Antibody Fv variants against the UPF0342 protein FC27_GL000006

A lone histidine, flanked by acidic side chains on its helix, marked the binding site on the UPF0342 protein FC27_GL000006 from Lactobacillaceae. All structures and binding outcomes described here were predicted by computer, not measured.

Target: MNIYDSANKLEQDLRASTEVSDLKLAFEAVKANDLAYKLFDKVQNEQFALQQKQMQGQEITDDDVEQMHKLTDQLQNFQEITNLMEKEKKVDSMMQELNKIISKPIAEIYQC

Starting Fv: VH: QVQLVQSGAEVKKPGASVKVSCKAFGYTFFNPYVHWVRQAPGQGLEWVGWININNGNTNYAQKFQGRVTMTRDTSISTAYMELSRLRSDDTAVYYCARDGFLFPALAIWGQGTMVTVSS VL: DIQMTQSPSSVSASVGDRVTIACRASESLFYQLNWYQQRPGKAPQLLIYAVDALNSGVPSRFSGSGSGTDFTLTINSLQPEDFATYYCQQYFFFLLTFGGGTKLEIK

In silico complex, binder last:
Amino acid sequence: MNIYDSANKLEQDLRASTEVSDLKLAFEAVKANDLAYKLFDKVQNEQFALQQKQMQGQEITDDDVEQMHKLTDQLQNFQEITNLMEKEKKVDSMMQELNKIISKPIAEIYQC
Amino acid sequence: QVQLVQSGAEVKKPGASVKVSCKAFGYTFFNPYVHWVRQAPGQGLEWVGWININNGNTNYAQKFQGRVTMTRDTSISTAYMELSRLRSDDTAVYYCARDGFLFPALAIWGQGTMVTVSS
Amino acid sequence: DIQMTQSPSSVSASVGDRVTIACRASESLFYQLNWYQQRPGKAPQLLIYAVDALNSGVPSRFSGSGSGTDFTLTINSLQPEDFATYYCQQYFFFLLTFGGGTKLEIK
């Protein structure tokens, strides 16, 4: 068994996991609600635009920040988006545990 | 288990500069941001800024614009914060901290570096 | 600029008590609210992220709740090691702001 066979097995197990499956279904539910998906997409586009503005050296104004908060606040109005967040938390928890497992051999070298 | 180990305490005069280091031991996969947060004696936490250690991009709190420079040396897994034109009210413990995975939160903190600015 | 206001600034409580700490943001937040614990002489530690998610290793007696501009950290059945200062923090995209802190003291 080589390390890449193990990595491919992990990828298959992740794909089959409840956590990843639930995340996929939650995102499909967001996409199926046109208003929720349009808002989700608008938030992502605006975040990207602000990041590009910052990377180009332009000042992020108080108006920029206020508009972004008003936009992201609307996300709470959609149960599909709130549910997506809850599924993301489950995946995040699983990925944190996997990182601990995968990193352990390397982390141990620096401890002893 | 990831650790962030910071450089030792510094005593500086007003007008000088200080450069604090933050070395990562262990490994995390995903989030590249290293943040700097300071705490004056008896006071609360104050965010200074972050650096993306993958590409070197930075973002500084407005209060520190023009006085702070954050850099990194990926070959030794170390981030740096340099604060110039020091004043006595810059006396504080300076922490580095790293984000977690998917959600932005300061999951891992260094032990802190005391910087004292006195005449 | 987003301002974070914590109340109370300090609270005295006994072991076993239930304690509630409030945090108010000047702008509405969705999930971008975190809580940190700082024991005297120590670095802060992440306690709760994304409003209500417990960080790894945090006891279940801690909980977070809230939405919009109003958020709460609750400690059920206070233990001796919980006497510390607590900070809320918004982490919006690329900007971070801490609350002023709430010092929890033994009565």
């Amino acid at each position: 068994m080589n390390i890449y066979d193990s990595a491919n097995k992990l990828e298959q197990d992740l794909r089959a996991s409840t956590e990843v499956s639930d995340l996929k279904l939650a995102f499909e539910a967001v996409k199926a609600n046109d208003l929720a998906y349009k808002l989700f997409d608008k938030v992502q586009n605006e975040q990207f635009a602000l990041q590009q503005k910052q990377m180009q050296g332009q000042e992020i104004t108080d108006d920029d920040v206020e508009q972004m908060h008003k936009l992201t606040d609307q996300l709470q109005n959609f149960q599909e988006i709130t549910n997506l967040m809850e599924k993301e938390k489950k995946v995040d928890s699983m990925m944190q545990e996997l990182n601990k497992i995968i990193s352990k051999p390397i982390a141990e070298i620096y401890q002893c | 288990q990831v650790q962030l180990v910071q450089s030792g305490a510094e005593v500086k005069k007003p007008g000088a500069s200080v450069k604090v280091s933050c070395k990562a031991f262990g490994y995390t996969f995903f989030n590249p941001y290293v943040h700097w947060v300071r705490q004056a004696p008896g006071q609360g936490l104050e965010w200074v800024g972050w650096i993306n250690i993958n590409n070197g991009n930075t973002n500084y709190a407005q209060k520190f614009q023009g006085r702070v420079t954050m850099t990194r040396d990926t070959s030794i897994s170390t981030a740096y914060m340099e604060l110039s034109r020091l004043r006595s009210d810059d006396t504080a413990v300076y922490y580095c901290a790293r984000d977690g995975f998917l959600f932005p939160a300061l999951a891992i903190w260094g032990q802190g570096t005391m910087v004292t600015v006195s005449s | 600029d987003i301002q974070m206001t914590q109340s109370p600034s300090s609270v005295s409580a006994s072991v076993g008590d239930r304690v509630t700490i409030a945090c108010r943001a000047s702008e509405s937040l969705f999930y971008q609210l975190n809580w940190y614990q700082q024991r005297p002489g120590k670095a802060p530690q992440l306690l709760i992220y994304a409003v209500d998610a417990l960080n790894s290793g945090v006891p279940s007696r801690f909980s977070g709740s809230g939405s919009g501009t109003d958020f709460t950290l609750t400690i059920n059945s206070l233990q001796p090691e919980d006497f510390a200062t607590y900070y809320c923090q918004q982490y919006f995209f690329f900007l971070l702001t801490f609350g002023g802190g709430t010092k929890l003291e033994i009565k």

Residues were numbered sequentially along each chain. Antibody residues are labelled heavy-chain or light-chain, and all others belong to the target. Each candidate was compared with the baseline, the best design up to that point.

The first candidate, heavy-chain p.Tyr27Val with light-chain p.Phe30Arg, was predicted to bind far worse. In CDR-H1 the tyrosine had only grazed Ser103, whereas the CDR-L1 phenylalanine had rested on Leu75, Gln76, Ile81 and Met85. A charge probably suited that largely hydrophobic patch poorly, although the variant could not be placed reliably.

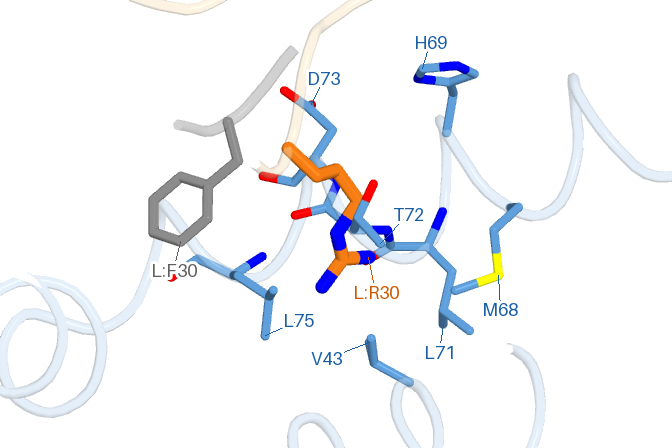
Light-chain p.Phe30Arg laid onto the earlier pose near Thr72, Asp73 and Leu75, with the old side chain gray, the new one orange and target residues blue. Here and below, any dashes link polar atoms that lie close in one sampled model; only those that persist from model to model count as bonds in the text.

Predicted binding was stronger with heavy-chain p.Tyr27Phe and light-chain p.Phe94Pro. The new phenylalanine made no steady contact, while the CDR-L3 proline lay against Gln51 and Gln54 instead of Leu50 and Gln54. Heavy-chain contacts also formed with Met55, Glu88 and Met95. Proline may have stiffened the loop favorably, and both swaps entered the baseline.

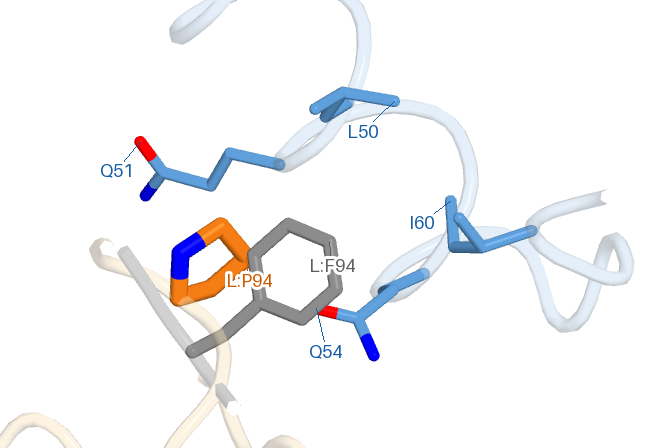
Light-chain p.Phe94Pro beside Leu50, Gln51, Gln54 and Ile60.

Heavy-chain p.Phe30Arg with light-chain p.Tyr49Trp was predicted to diminish binding. The CDR-H1 arginine gave up the phenylalanine's contact with Asn99. The framework tryptophan stayed against Asp92 and also reached Lys89, but its wider coverage brought the pair no net benefit.

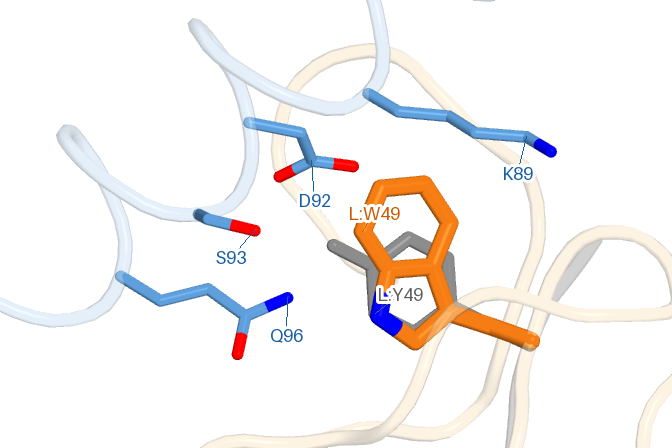
Light-chain p.Tyr49Trp near Lys89, Asp92 and Gln96.

Heavy-chain p.Tyr33Gly and p.Trp50Ser together were predicted to stabilize the complex. Both rings had merely brushed Gln51, the tryptophan also Met55, and neither replacement held a contact. Removing bulk perhaps let neighbors settle closer, since heavy-chain Asn59 gained a hydrogen bond to the Gln51 backbone and the heavy-chain Tyr60 backbone gained one to Gln54. Both swaps were kept.

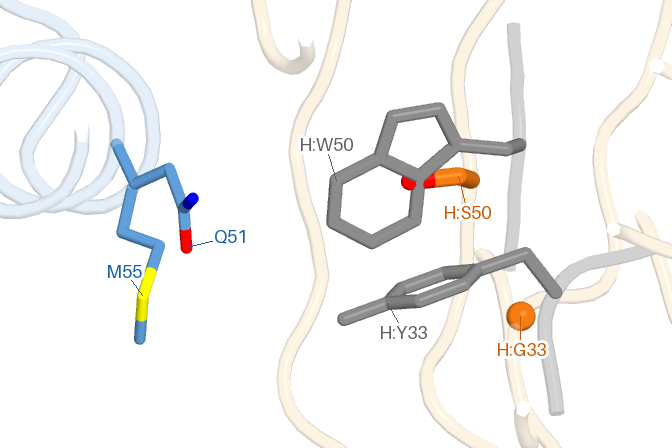
Heavy-chain p.Trp50Ser and p.Tyr33Gly with Gln51 and Met55.

With light-chain p.Tyr49Ile and p.Ser56Asp, predicted binding was much weaker. Isoleucine lost the ring's packing on Asp92 and scarcely reached Gln96. In CDR-L2, aspartate traded hydrogen bonds to Gln96 and Glu97 for a salt bridge with Lys100, possibly offset by repulsion from Glu97.

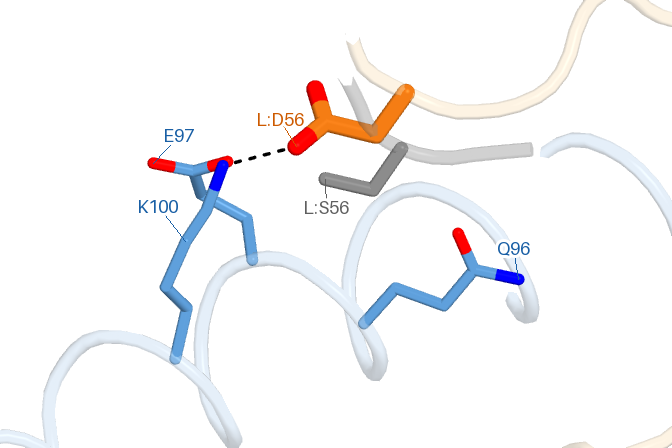
Light-chain p.Ser56Asp beside Gln96, Glu97 and Lys100.

Heavy-chain p.Phe103Thr with light-chain p.Leu29Phe was predicted to destabilize the complex severely. The CDR-H3 ring had covered Met85, Glu88 and Lys89; threonine lost that packing and added a hydrogen bond to Asp92. The new CDR-L1 phenylalanine made fuller contact with His69, but neither gain appeared to replace the lost nonpolar surface.

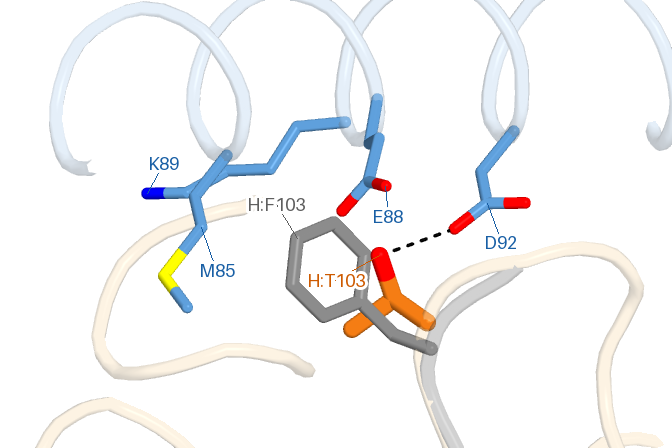
Heavy-chain p.Phe103Thr among Met85, Glu88, Lys89 and Asp92.

Light-chain p.Gln32Thr and p.Gln90Glu were predicted to boost binding. The CDR-L1 threonine dropped a hydrogen bond to Thr72, while the CDR-L3 glutamate kept the packing on His69 and added a hydrogen bond to it. A carboxylate is a good partner for histidine, which may explain the gain, though neither swap was tested alone. This candidate became the baseline.

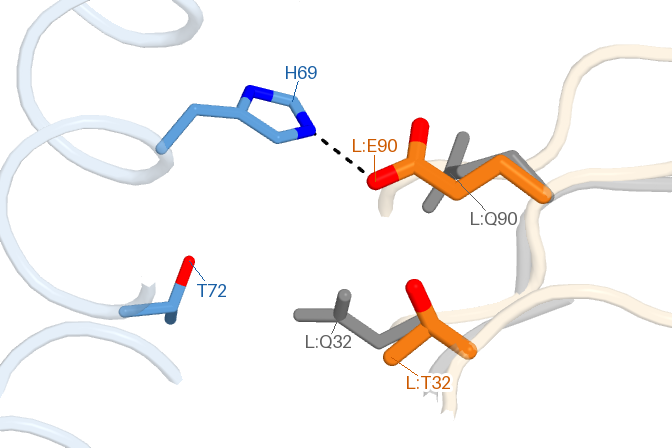
Light-chain p.Gln90Glu and p.Gln32Thr with His69 and Thr72.

The candidate carrying light-chain p.Tyr49Asp and p.Asp52Tyr was predicted to bind much worse. It yielded no dependable structure. In the baseline, the tyrosine had hydrogen-bonded to Asp92 and the CDR-L2 aspartate had paired with Lys89, so the swaps plausibly set acid against acid while removing a salt bridge.

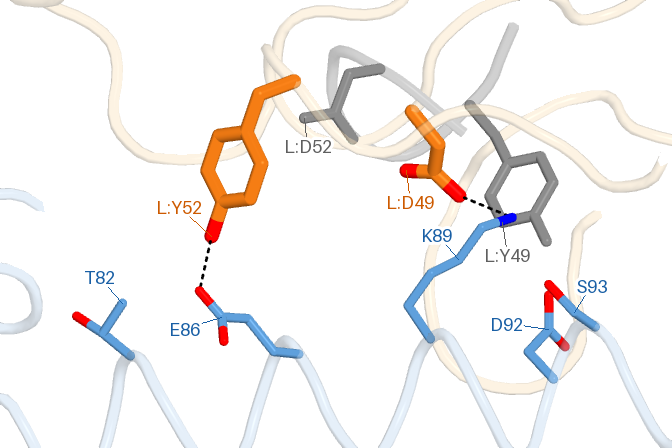
Light-chain p.Tyr49Asp and p.Asp52Tyr near Glu86, Lys89 and Asp92.

Light-chain p.Phe93Asn and p.Pro94Arg, both in CDR-L3, made predicted binding far weaker. Asparagine reached Leu50 and Gln54 but lost a backbone hydrogen bond to Gln47. Of the proline's contacts with Leu50, Gln51 and Ile60, arginine kept only Gln51. Heavy-chain Asn59 also lost its hydrogen bonds, suggesting that the disturbance spread between chains.

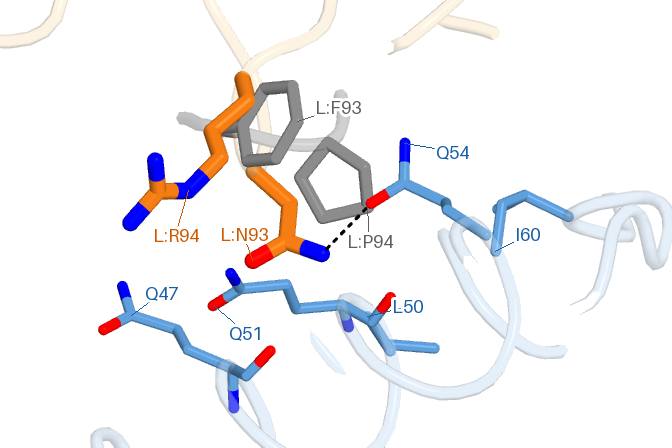
Light-chain p.Phe93Asn and p.Pro94Arg near Gln47, Leu50, Gln51 and Gln54.

Pairing light-chain p.Ser28Asp with p.Phe93Asn was predicted to diminish binding sharply. The CDR-L1 serine had hydrogen-bonded to Asp73, which an aspartate would be expected to repel. This time the asparagine only skimmed Gln47 and Gln51, and the heavy-chain Asn59 hydrogen bonds again disappeared.

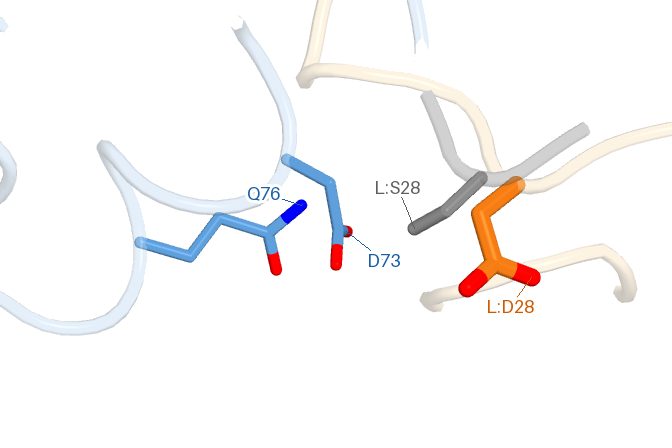
Light-chain p.Ser28Asp beside Asp73 and Gln76.

Light-chain p.Glu27Thr with p.Ser28Tyr was predicted to bind far worse. Threonine removed a like charge near Glu66 but surrendered packing there and most contact with His69. Tyrosine spread across His69, Asp73 and Gln76, forming new hydrogen bonds but none to Asp73. Its bulk may have shifted the antibody, as heavy-chain contacts with Gln51 and Gln54 were lost.

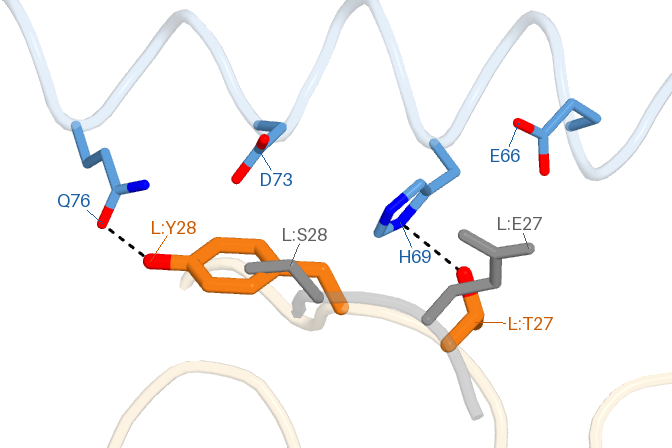
Light-chain p.Ser28Tyr and p.Glu27Thr with Glu66, His69, Asp73 and Gln76.

Predicted binding was much weaker after heavy-chain p.Asn59Asp and light-chain p.Tyr31Asn. The CDR-H2 aspartate held Gln54 but not the Gln51 backbone, consistent with losing the amide's hydrogen-bond donor. The CDR-L1 tyrosine had covered Thr82, Met85, Glu86 and Lys89 and hydrogen-bonded to Glu86, whereas the shorter asparagine hardly reached Met85.

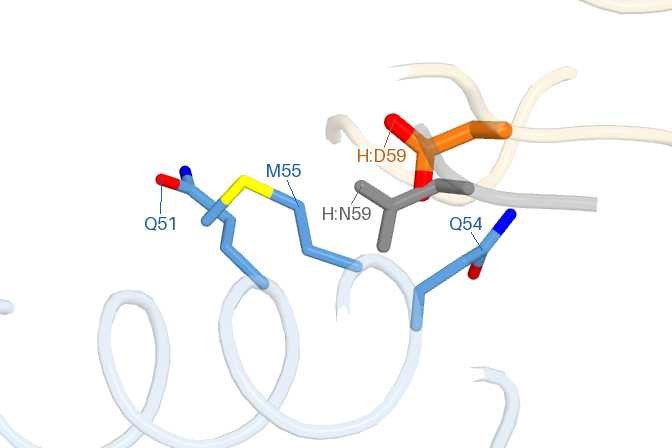
Heavy-chain p.Asn59Asp beside Gln51, Gln54 and Met55.

Light-chain p.Tyr31Phe and p.Pro94Gly were predicted to destabilize the complex greatly. Phenylalanine preserved the ring's packing but lacked the hydroxyl that bonded to Glu86. Glycine abandoned Leu50, Gln51 and Ile60 and probably loosened CDR-L3.

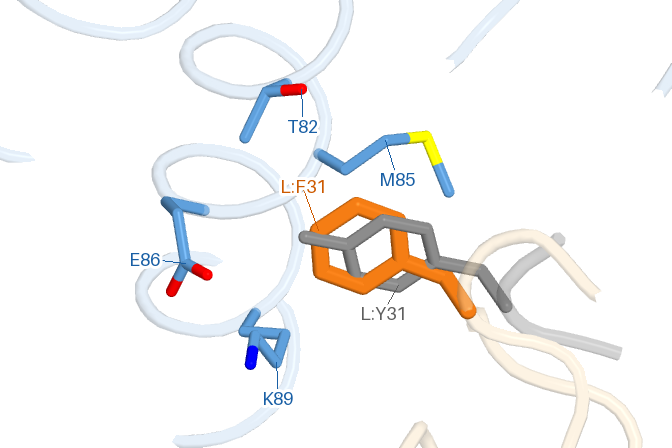
Light-chain p.Tyr31Phe against Thr82, Met85, Glu86 and Lys89.

Combined instead with heavy-chain p.Gly33Asn, light-chain p.Tyr31Phe gave weaker predicted binding. The Glu86 hydrogen bond was again missing, and the CDR-H1 position made no steady contact before or after. The result hinted that the hydroxyl mattered, though an indirect effect of asparagine remained possible. The milder decline also implicated the loss of proline in the preceding candidate.

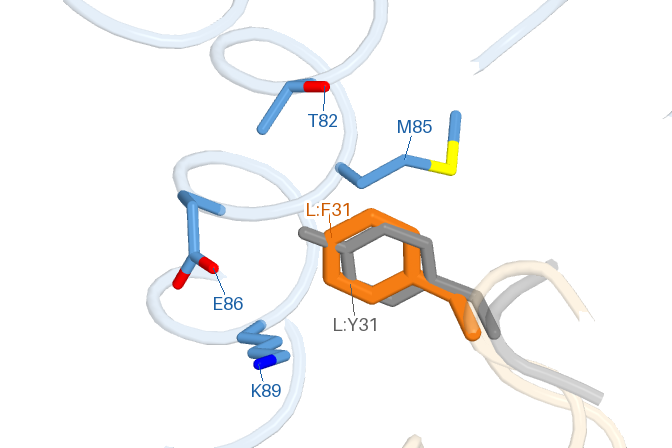
Light-chain p.Tyr31Phe with Thr82, Met85, Glu86 and Lys89 around it.

Heavy-chain p.Ser50Trp with light-chain p.Phe93Met was predicted to bind worse. Methionine retained the backbone hydrogen bond to Gln47 and the packing on Gln51, and tryptophan, like serine, made no lasting contact. Contacts at the swapped positions therefore did not explain the decline.

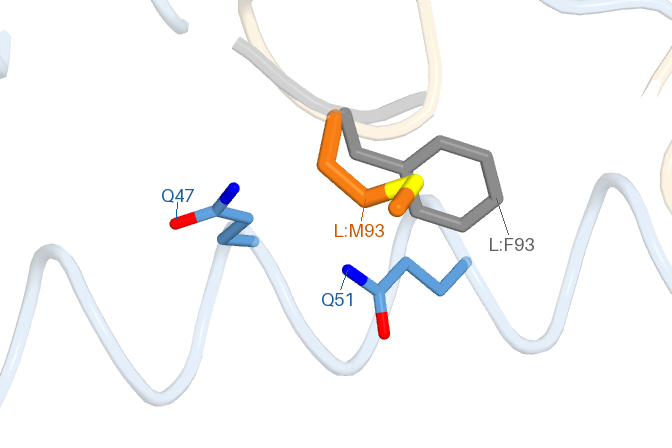
Light-chain p.Phe93Met beside Gln47 and Gln51.

Heavy-chain p.Phe30Thr and light-chain p.Phe92Arg were predicted to diminish binding greatly. The heavy-chain position had no steady contact in either form. In CDR-L3, arginine left the ring's site on Gln47, Met68 and Thr72 to bond with His69 and form a salt bridge with Asp73. These polar gains apparently failed to offset the vacated site and lost heavy-chain contacts with Gln51 and Gln54.

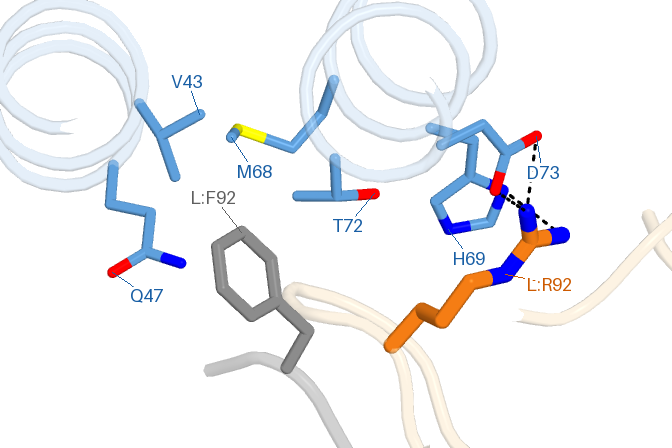
Light-chain p.Phe92Arg among Gln47, Met68, His69, Thr72 and Asp73.

Light-chain p.Phe92Leu and p.Phe93Leu left predicted binding essentially unchanged. The first leucine kept Gln47 but not Met68 or Thr72, while the second kept its predecessor's contacts and added a backbone hydrogen bond to Gln51. Aromatic rings thus seemed dispensable if leucine took their place. The baseline was retained.

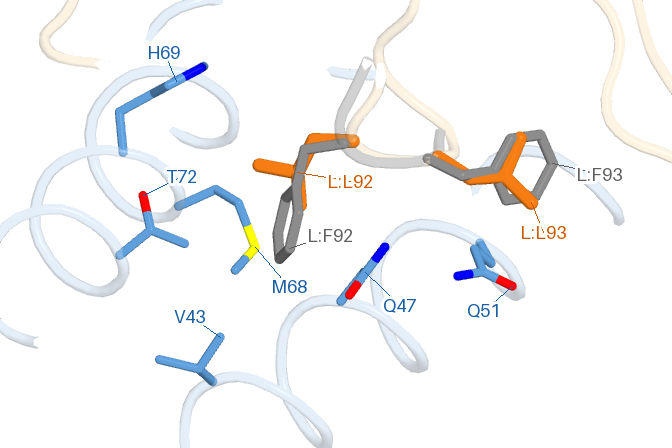
Light-chain p.Phe92Leu and p.Phe93Leu near Gln47, Gln51, Met68 and Thr72.

The best design overall carried heavy-chain p.Tyr27Phe, p.Tyr33Gly and p.Trp50Ser with light-chain p.Gln32Thr, p.Gln90Glu and p.Phe94Pro. It was predicted to bind far better than the starting Fv, and its interface was modelled with confidence.

Final Fv: VH: QVQLVQSGAEVKKPGASVKVSCKAFGFTFFNPGVHWVRQAPGQGLEWVGSININNGNTNYAQKFQGRVTMTRDTSISTAYMELSRLRSDDTAVYYCARDGFLFPALAIWGQGTMVTVSS VL: DIQMTQSPSSVSASVGDRVTIACRASESLFYTLNWYQQRPGKAPQLLIYAVDALNSGVPSRFSGSGSGTDFTLTINSLQPEDFATYYCQEYFFPLLTFGGGTKLEIK

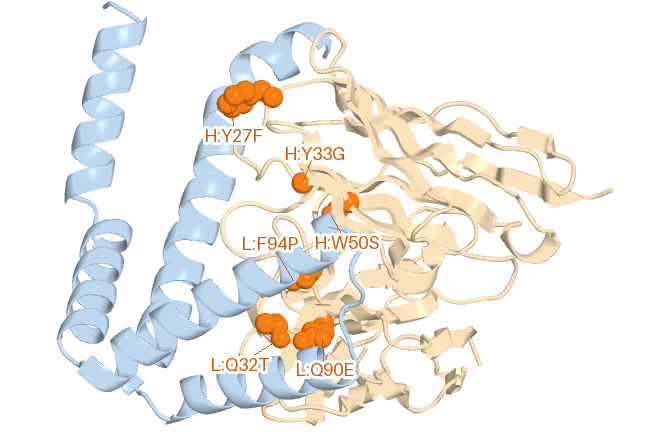
The whole final complex, with the target pale blue, the antibody pale orange and side chains that differ from the start as orange spheres.

Because swaps came in pairs, preferences at single positions remained inferences. The predictions favored aromatic cover around Met85 from heavy-chain Phe103 and light-chain Phe30 and Tyr31. In CDR-L3 they favored phenylalanine or leucine at light-chain positions 92 and 93, followed by proline against Leu50, Gln51 and Ile60. The preferred polar pairings were light-chain Glu90 with His69, light-chain Ser28 with Asp73, light-chain Tyr49 with Asp92 and light-chain Asp52 with Lys89. Small residues were favored at heavy-chain positions 33 and 50, along with heavy-chain Asn59, whose hydrogen bonds to Gln51 and Gln54 were missing from many candidates predicted to bind worse. The predictions disfavored acids facing Asp73 or Asp92, arginine in place of hydrophobic packing, and small polar replacements for well-seated rings, even when a new hydrogen bond or salt bridge formed.